# Tuning an antibody Fv against a bacterial ribbon-helix-helix antitoxin

The starting design is an antibody Fv modelled against a bacterial antitoxin, a ribbon-helix-helix domain protein. All structures and outcomes here come from structure prediction, so real binding may differ.

Target: MMTFKDRYLAGEVEFEAIDDYVEEWNGSDDPRTLAQFLGLNEEEEDVWIEESDEALQALLDSKK

Starting design: VH: EVQLVESGGGLVQPGGSLRLSCAASGFTVGNYYIHWVRQAPGKGLEWVAYIKRSRGSTSYADSVKGRFTISADTSKNTAYLQMNSLRAEDTAVYYCARMSLSLGLSLDYWGQGTLVTVSS VL: DIQMTQSPSSLSASVGDRVTITCRASQSIGKSLAWYQQKPGKAPKLLIYSASSLQSGVPSRFSGSRSGTDFTLTISSLQPEDFATYYCQQAYSLPYGVTFGQGTKVEIK

Backbone model:
Amino acid sequence: MMTFKDRYLAGEVEFEAIDDYVEEWNGSDDPRTLAQFLGLNEEEEDVWIEESDEALQALLDSKK
Amino acid sequence: EVQLVESGGGLVQPGGSLRLSCAASGFTVGNYYIHWVRQAPGKGLEWVAYIKRSRGSTSYADSVKGRFTISADTSKNTAYLQMNSLRAEDTAVYYCARMSLSLGLSLDYWGQGTLVTVSS
Amino acid sequence: DIQMTQSPSSLSASVGDRVTITCRASQSIGKSLAWYQQKPGKAPKLLIYSASSLQSGVPSRFSGSRSGTDFTLTISSLQPEDFATYYCQQAYSLPYGVTFGQGTKVEIK
């Protein structure tokens, strides 16, 4: 039930673990969007797609 | 303003060596997978290699294993492809490309390509 | 090895036609498929990612779909600027790299 974002904010995984979640989602029939699967809200999704991985990490870090 | 610019292509004899460069701007090379993809004249796209973001893990197509080495220099924001023991079948335009996780592991930005010709 | 079998190898169509290009994966790859357009002398351009998601700036006449291991790129109304070669690409088993289909050349009559 825990998403990538939940685990990252809890300090359970490093940001690089996002690679594993994306690979899992891509290889699945999961009906959620990638952002939903990762636990990202609309702002976080927009930053990730429109800016960069680094910008997403910085945004998430601001919420710790 | 993301850009990738390949350089270092040219004419080389079989058995020779060449190093290609992929200079990146608008993003940090160490934070992305960088791929090399080649295209022989009149042929389709053939994946060659990638280097994984911050950990530097690499992967190679069987056709180039043991002969080619991909690397990156984060201080120069540049990836490299060292090509040794070159063969006529390595003749191609070589592209570097960035892989985007947010776009489902797709190659969202490509350079213009650099031509490598292996001929005696 | 995951093989991507792309069909047809080439086609001719008129402006306004609906064009369909298919890639079949040799095993299940989930949503891990992208489509690229390449014009002569240019680098490939990303059109579709994750089987059906449209890349920013790509005209809405392009769409992608999946049925099992069969993936389809559709151009709903072919335009003169769509004359190009199209490639599919999988990245399902990333440690073993990526695989491209052999390409489909679309010619305007």
């Amino acid at each position: 039930m825990m998403t990538f974002k939940d685990r990252y904010l809890a300090g359970e995984v490093e940001f690089e673990a996002i690679d594993d979640y994306v690979e899992e989602w891509n290889g699945s029939d999961d009906p959620r969007t990638l952002a939903q699967f990762l636990g990202l809200n609309e702002e976080e999704e927009d930053v990730w797609i429109e800016e960069s991985d680094e910008a997403l990490q910085a945004l998430l870090d601001s919420k710790k | 303003e993301v850009q990738l610019v390949e350089s270092g292509g040219g004419l080389v004899q079989p058995g020779g060596s060449l190093r290609l460069s992929c200079a990146a701007s608008g993003f940090t090379v160490g934070n992305y997978y960088i791929h090399w993809v080649r295209q022989a004249p009149g042929k389709g796209l053939e994946w060659v290699a990638y280097i994984k973001r911050s950990r530097g893990s690499t992967s190679y197509a069987d056709s180039v294993k043991g002969r080619f080495t991909i690397s990156a220099d984060t201080s120069k924001n540049t990836a490299y492809l060292q090509m040794n023991s070159l063969r006529a079948e390595d003749t191609a335009v070589y592209y570097c490309a960035r892989m985007s996780l947010s776009l489902g592991l797709s190659l969202d930005y490509w350079g213009q390509g650099t031509l490598v010709t292996v001929s005696s | 090895d995951i093989q991507m079998t792309q069909s047809p190898s080439s086609l001719s169509a008129s402006v306004g036609d609906r064009v369909t290009i298919t890639c079949r994966a040799s095993q299940s790859i989930g949503k891990s498929l992208a489509w690229y357009q390449q014009k002569p002398g240019k680098a490939p351009k990303l059109l579709i990612y994750s089987a059906s998601s449209l890349q920013s700036g790509v005209p809405s006449r392009f769409s992608g779909s999946r049925s099992g291991t069969d993936f389809t790129l559709t151009i709903s109304s072919l335009q003169p600027e769509d004359f190009a070669t199209y490639y599919c690409q999988q990245a399902y088993s990333l440690p073993y790299g990526v695989t491209f289909g052999q390409g489909t050349k679309v010619e305007i009559k």

Numbering runs sequentially along each chain. Binder residues are labelled heavy-chain or light-chain, and the residues they contact are the target's.

The Fv sits on an acidic, largely helical surface. Heavy-chain N31, Y33 and R53 make polar contacts with E54, D19 and D53, while CDR-H3 covers V22, W48 and I49. The light chain meets the stretch from W25 to D30.

## 1. Light-chain Y92L

The first mutant changes Y to L at light-chain position 92 in CDR-L3, where tyrosine rests on G27. Think of it as neutral for predicted binding, so the starting design stays.

Leucine only grazes E23 and N26, while heavy-chain Y32 and S54 pick up contacts with E54 and E16. The ring's contact with G27 seems dispensable here.

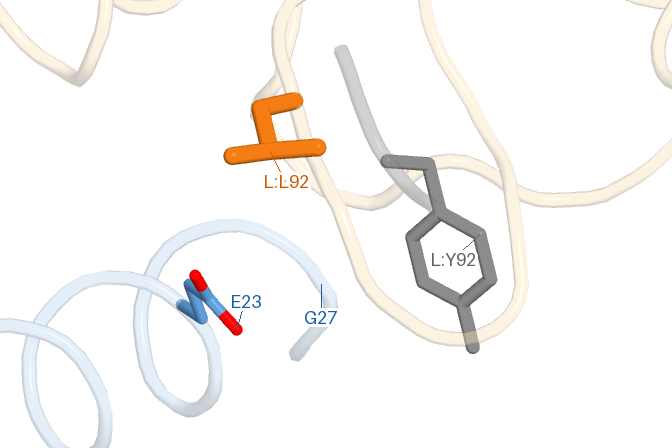
Light-chain Y92L near E23 and G27, with the old side chain gray, the new one orange and target residues blue. Only one of the repeated predictions is pictured each time, with dashes for its possible hydrogen bonds; the text follows the consensus of the predictions, so the two can differ.

## 2. Heavy-chain S102A

Next is S to A at heavy-chain position 102 in CDR-H3, where serine lies against W48 and I49. Here the change raises predicted binding and is carried forward.

Alanine keeps those contacts, and heavy-chain L105 now reaches N26. A methyl group probably suits this greasy patch better than a hydroxyl, which is costly to bury without a partner.

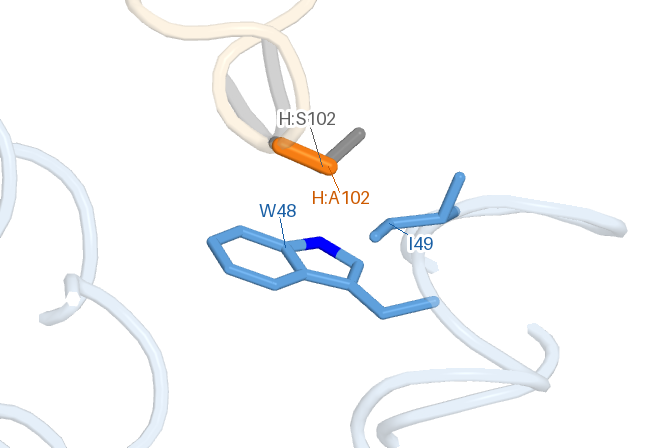
Heavy-chain S102A beside target W48 and I49.

## 3. Heavy-chain N31R, Y33R and L105Y

This mutant changes heavy-chain N to R at position 31 and Y to R at 33 in CDR-H1, plus L to Y at 105. In the best design so far, N31 hydrogen-bonds to E54, Y33 to E23, and L105 touches V22 and N26. With these changes, the binder is predicted to bind far better, and all three stay.

R31 forms a salt bridge with E16, leans on E54 and hydrogen-bonds to Q57. R33 pairs with D19, which heavy-chain R53 releases. Y105 covers V22, E23 and N26 and hydrogen-bonds to D19 and the E23 backbone. Added positive charge plausibly suits this acidic face, but no single change can take the credit.

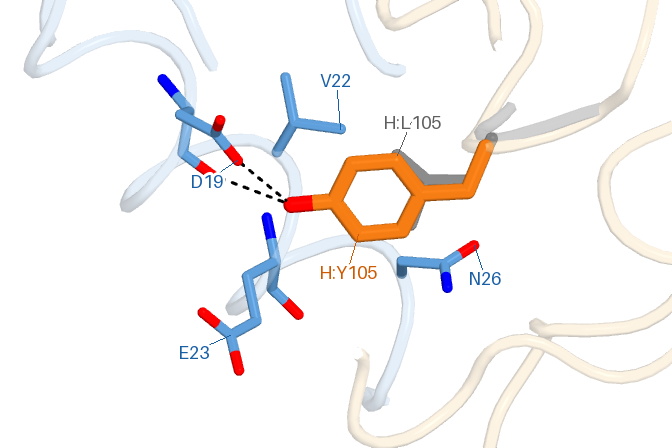
Heavy-chain L105Y with target D19, V22, E23 and N26.

## 4. Heavy-chain R31K, Y32K and A102D

Consider heavy-chain R to K at position 31, Y to K at 32 and A to D at 102. R31 contacts E16, E54 and Q57, Y32 holds D53 and E54, and A102 sits on W48 and I49. Relative to the best design so far, predicted affinity drops sharply.

The model cannot place this mutant reliably. A carboxylate against a hydrophobic patch is a reasonable suspect, though either lysine could contribute.

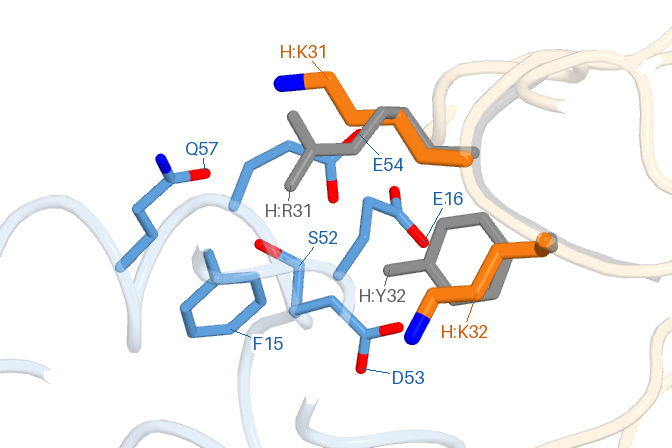
Heavy-chain R31K and Y32K laid onto the earlier design's pose, near target F15, E16, S52, D53, E54 and Q57.

## 5. Heavy-chain T28H, L103F and G104W

The heavy-chain changes are T to H at position 28, L to F at 103 and G to W at 104. T28 hydrogen-bonds to E54, while L103 and G104 just brush I49 and N26, respectively. Against the best design so far, the predicted outcome is a large loss.

No dependable binding mode emerges. Adjacent aromatics may crowd CDR-H3, or the threonine's bonding may be missed.

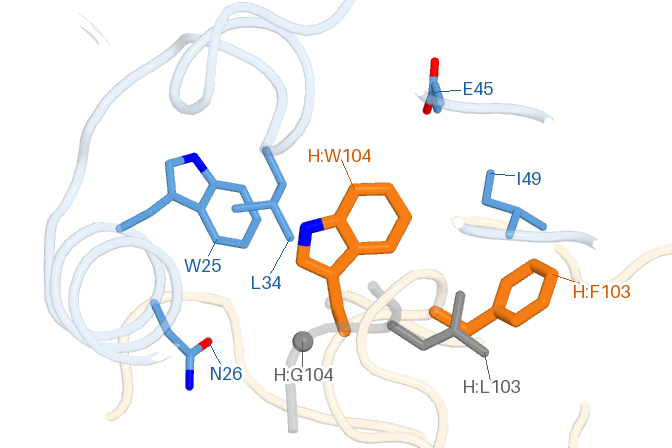
Heavy-chain G104W and L103F with target W25, N26, L34, E45 and I49.

## 6. Heavy-chain L101F

Here L goes to F at heavy-chain position 101, where CDR-H3 nestles among D19, V22 and W48. This is likely a much poorer binder than the best design so far.

Its placement becomes uncertain. Both residues are hydrophobic, so shape is the probable issue: a rigid ring may not fit where branched leucine does.

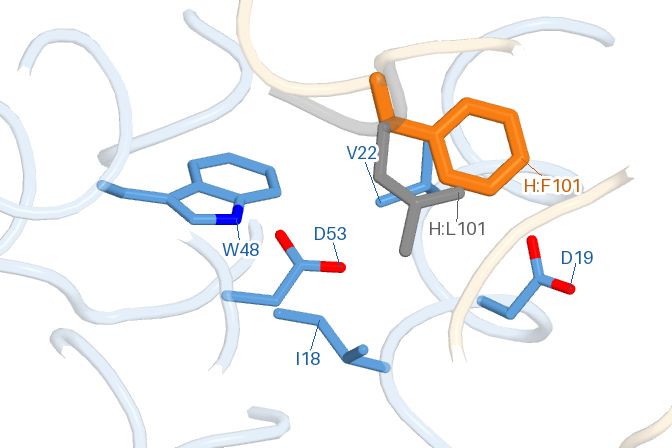
Heavy-chain L101F among target I18, D19, V22, W48 and D53.

## 7. Heavy-chain R33Y, K52S and L101F

This mutant combines heavy-chain R to Y at position 33, K to S at 52 in CDR-H2, and L to F at 101. R33 pairs with D19, K52 with E16 and D19, and L101 touches D19, V22 and W48. Think of the set as a major downgrade to predicted binding.

Again the complex is unresolved. Removing positive charge could hurt, but L101F alone already does this much, so we learn little about the other changes.

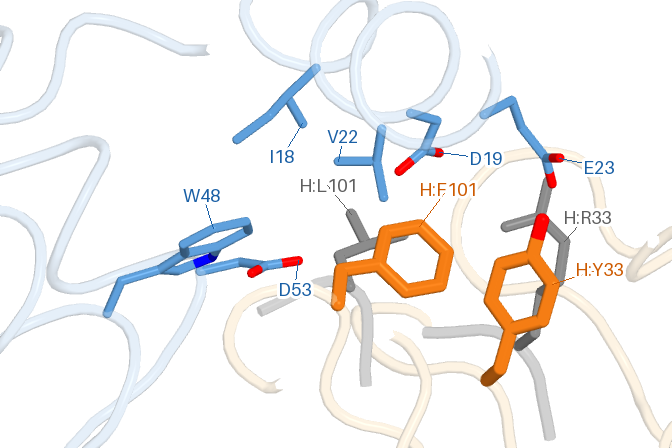
Heavy-chain L101F and R33Y with target I18, D19, V22, E23, W48 and D53.

## 8. Heavy-chain Y32F

Now Y becomes F at heavy-chain position 32, where tyrosine lies on D53 and hydrogen-bonds to its backbone and to E54. Here the change lowers predicted binding steeply.

The model finds no convincing arrangement. Only a hydroxyl has been removed, which suggests that its hydrogen bonding helps anchor CDR-H1.

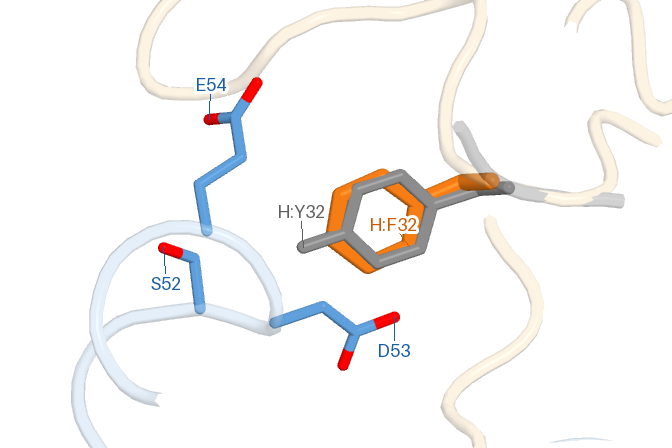
Heavy-chain Y32F beside target S52, D53 and E54.

## 9. Heavy-chain Y105V

The change is Y to V at heavy-chain position 105, whose tyrosine spans V22, E23 and N26 and hydrogen-bonds to D19 and E23. Carrying valine, the binder is expected to bind far worse than the best design so far.

Valine scarcely reaches V22 and N26, and a new salt bridge from heavy-chain R33 to E23 does not compensate. It is probably too short to cover this helix.

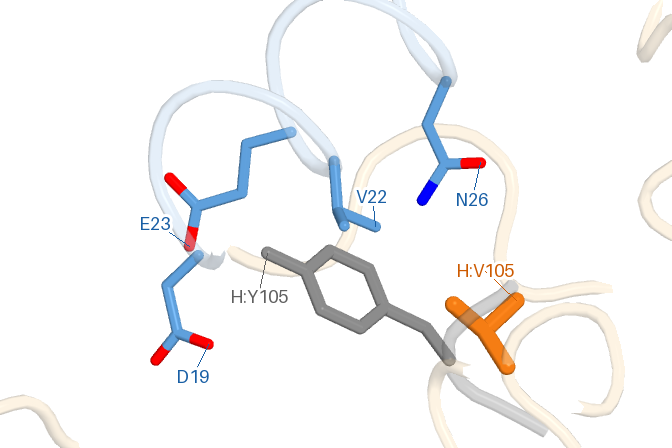
Heavy-chain Y105V with target D19, V22, E23 and N26.

## 10. Light-chain G30P

Consider G to P at light-chain position 30 in CDR-L1, which skims N26, G27 and S28. Predicted affinity falls well below that of the best design so far.

Proline also makes little contact, but neighbouring light-chain K31 loses its hydrogen bonds to the backbone of W25, N26 and S28. Proline's restricted backbone likely bends the loop out of register.

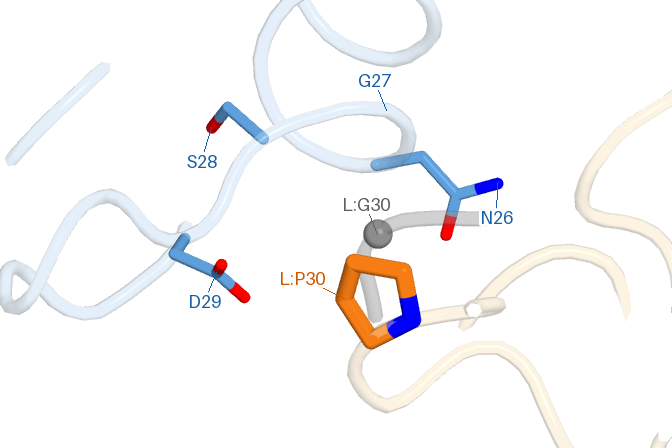
Light-chain G30P near target N26, G27, S28 and D29.

## 11. Light-chain S50A

This mutant changes S to A at light-chain position 50 in CDR-L2, which rests on W25. The predicted outcome is a loss against the best design so far.

Alanine still touches W25, and light-chain S32 gains contact with N26, so the contacts do not explain the drop. The swap that helped at heavy-chain 102 does not transfer here.

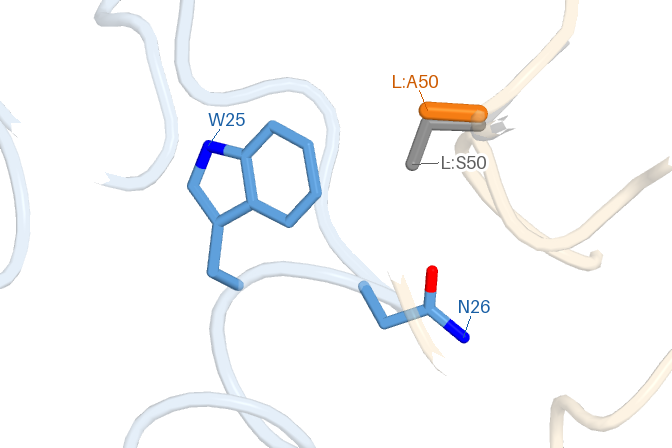
Light-chain S50A beside target W25 and N26.

## 12. Heavy-chain R31K, G104N and Y105F

The heavy-chain changes are R to K at position 31, G to N at 104 and Y to F at 105. R31 engages E16, E54 and Q57, G104 grazes N26, and Y105 lies along the helix from D19 to N26. The result is likely a far poorer binder than the best design so far.

N104 gains a hydrogen bond to N26, but K31 keeps only E54, and F105 touches V22 and E23 without hydrogen bonding. Heavy-chain Y32 also loses its bond to E54. The lost polar contacts may outweigh the gain, though the changes cannot be separated.

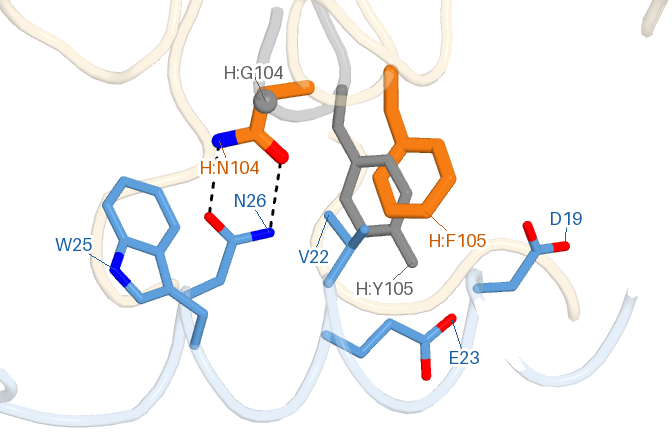
Heavy-chain Y105F and G104N with target D19, V22, E23, W25 and N26.

## 13. Heavy-chain G104L

Here G goes to L at heavy-chain position 104, where glycine has only a glancing contact with N26. Think of it as a large upgrade to predicted binding, and it is carried forward.

Leucine settles against W25 and N26, and heavy-chain R55 gains a salt bridge with D19. Heavy-chain Y105 gives up its D19 hydrogen bonds and E23 packing, so these are apparently negotiable. Leucine probably fills empty space beside W25 with a moderately sized nonpolar group. Tryptophan and asparagine came only with other changes, so they are not clean comparisons.

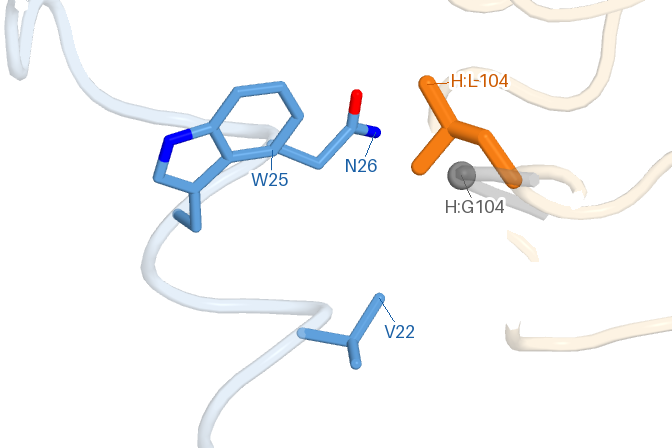
Heavy-chain G104L with target V22, W25 and N26.

## 14. Heavy-chain Y32F

Y to F at heavy-chain position 32 returns, now alongside L104, with tyrosine still packing and hydrogen-bonding at D53 and E54. Here the change greatly lowers predicted binding.

Phenylalanine merely brushes S52, and heavy-chain K52 and S54 lose their bonds to E16. The same result in two backgrounds supports the hydroxyl as an anchor.

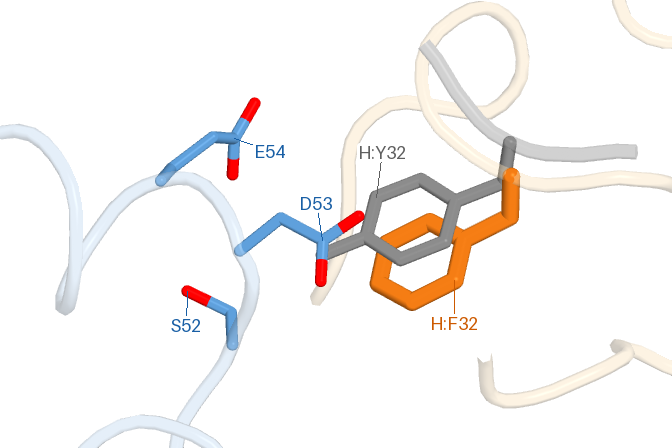
Heavy-chain Y32F near target S52, D53 and E54.

## 15. Light-chain Y92T

This mutant changes Y to T at light-chain position 92, which now only grazes N26. With threonine, the binder is predicted to bind far worse than the best design so far.

Threonine grazes N26 too, so the contacts offer no explanation. Since leucine was tolerated in the starting design, a larger side chain may support the loop, but that is a guess.

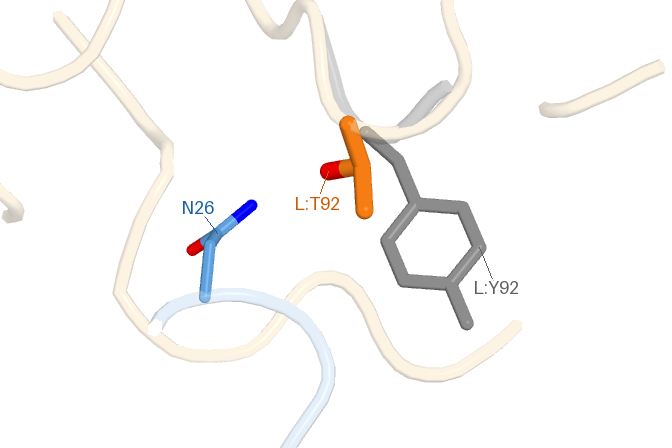
Light-chain Y92T beside target N26.

## 16. Heavy-chain A102W

Consider A to W at heavy-chain position 102, against W48 and I49. Relative to the best design so far, predicted affinity is much reduced.

Tryptophan touches the same residues, but heavy-chain R31 loses its E16 salt bridge and heavy-chain Y32 lets go of E54. The bulky ring probably props the heavy chain away from the target.

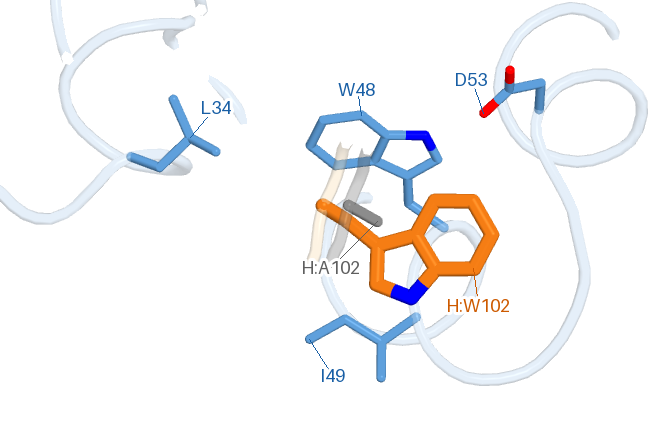
Heavy-chain A102W among target L34, W48, I49 and D53.

## 17. Heavy-chain Y32K and R55L, light-chain Y49D

The changes are heavy-chain Y to K at position 32 and R to L at 55, plus Y to D at light-chain framework position 49. Y32 holds D53 and E54, R55 bridges D19 and D20 and bonds to the E16 backbone, and Y49 skims I49. The predicted outcome is a heavy loss against the best design so far.

No trustworthy complex results. Losing the tyrosine anchor, removing salt bridges and adding an acid near an acidic target could each contribute.

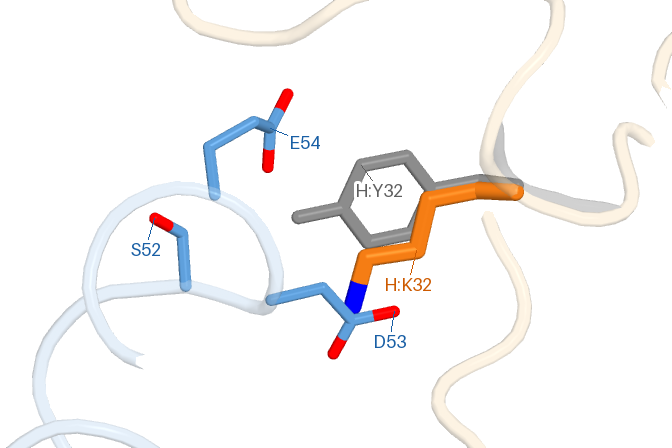
Heavy-chain Y32K laid onto the earlier design's pose, near target S52, D53 and E54.

## What the predictions favor

The best design overall is mutant 13, carrying heavy-chain N31R, Y33R, S102A, G104L and L105Y with an unchanged light chain. Its interface is confidently modelled, and it is predicted to bind far better than the starting design.

Final design: VH: EVQLVESGGGLVQPGGSLRLSCAASGFTVGRYRIHWVRQAPGKGLEWVAYIKRSRGSTSYADSVKGRFTISADTSKNTAYLQMNSLRAEDTAVYYCARMSLALLYSLDYWGQGTLVTVSS VL: DIQMTQSPSSLSASVGDRVTITCRASQSIGKSLAWYQQKPGKAPKLLIYSASSLQSGVPSRFSGSRSGTDFTLTISSLQPEDFATYYCQQAYSLPYGVTFGQGTKVEIK

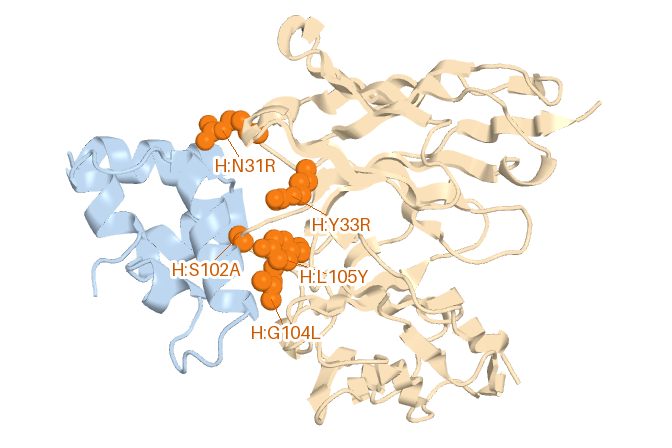
The final complex, target pale blue and binder pale orange, with side chains that differ from the start as orange spheres.

The predictions favor positive charge facing the target's E16, D19 and D20, supplied by heavy-chain R31, R33, K52 and R55, although none was tested alone. At D53 and E54 they favor heavy-chain Y32 with its hydroxyl intact, supported by heavy-chain T28.

Over the hydrophobic patch, size matters. The preferred heavy-chain residues are leucine at 101 against V22 and W48, alanine at 102 against W48 and I49, leucine at 104 against W25, and tyrosine at 105 over V22. The light chain contributes less direct contact, chiefly S32 to N26, yet is best left with G30, S50 and a large residue at 92.

The changes to avoid are large rings at heavy-chain 101 or 102, phenylalanine at heavy-chain 32, valine at heavy-chain 105, and proline at light-chain 30. Added acids also look unpromising, though they were only tried alongside other changes.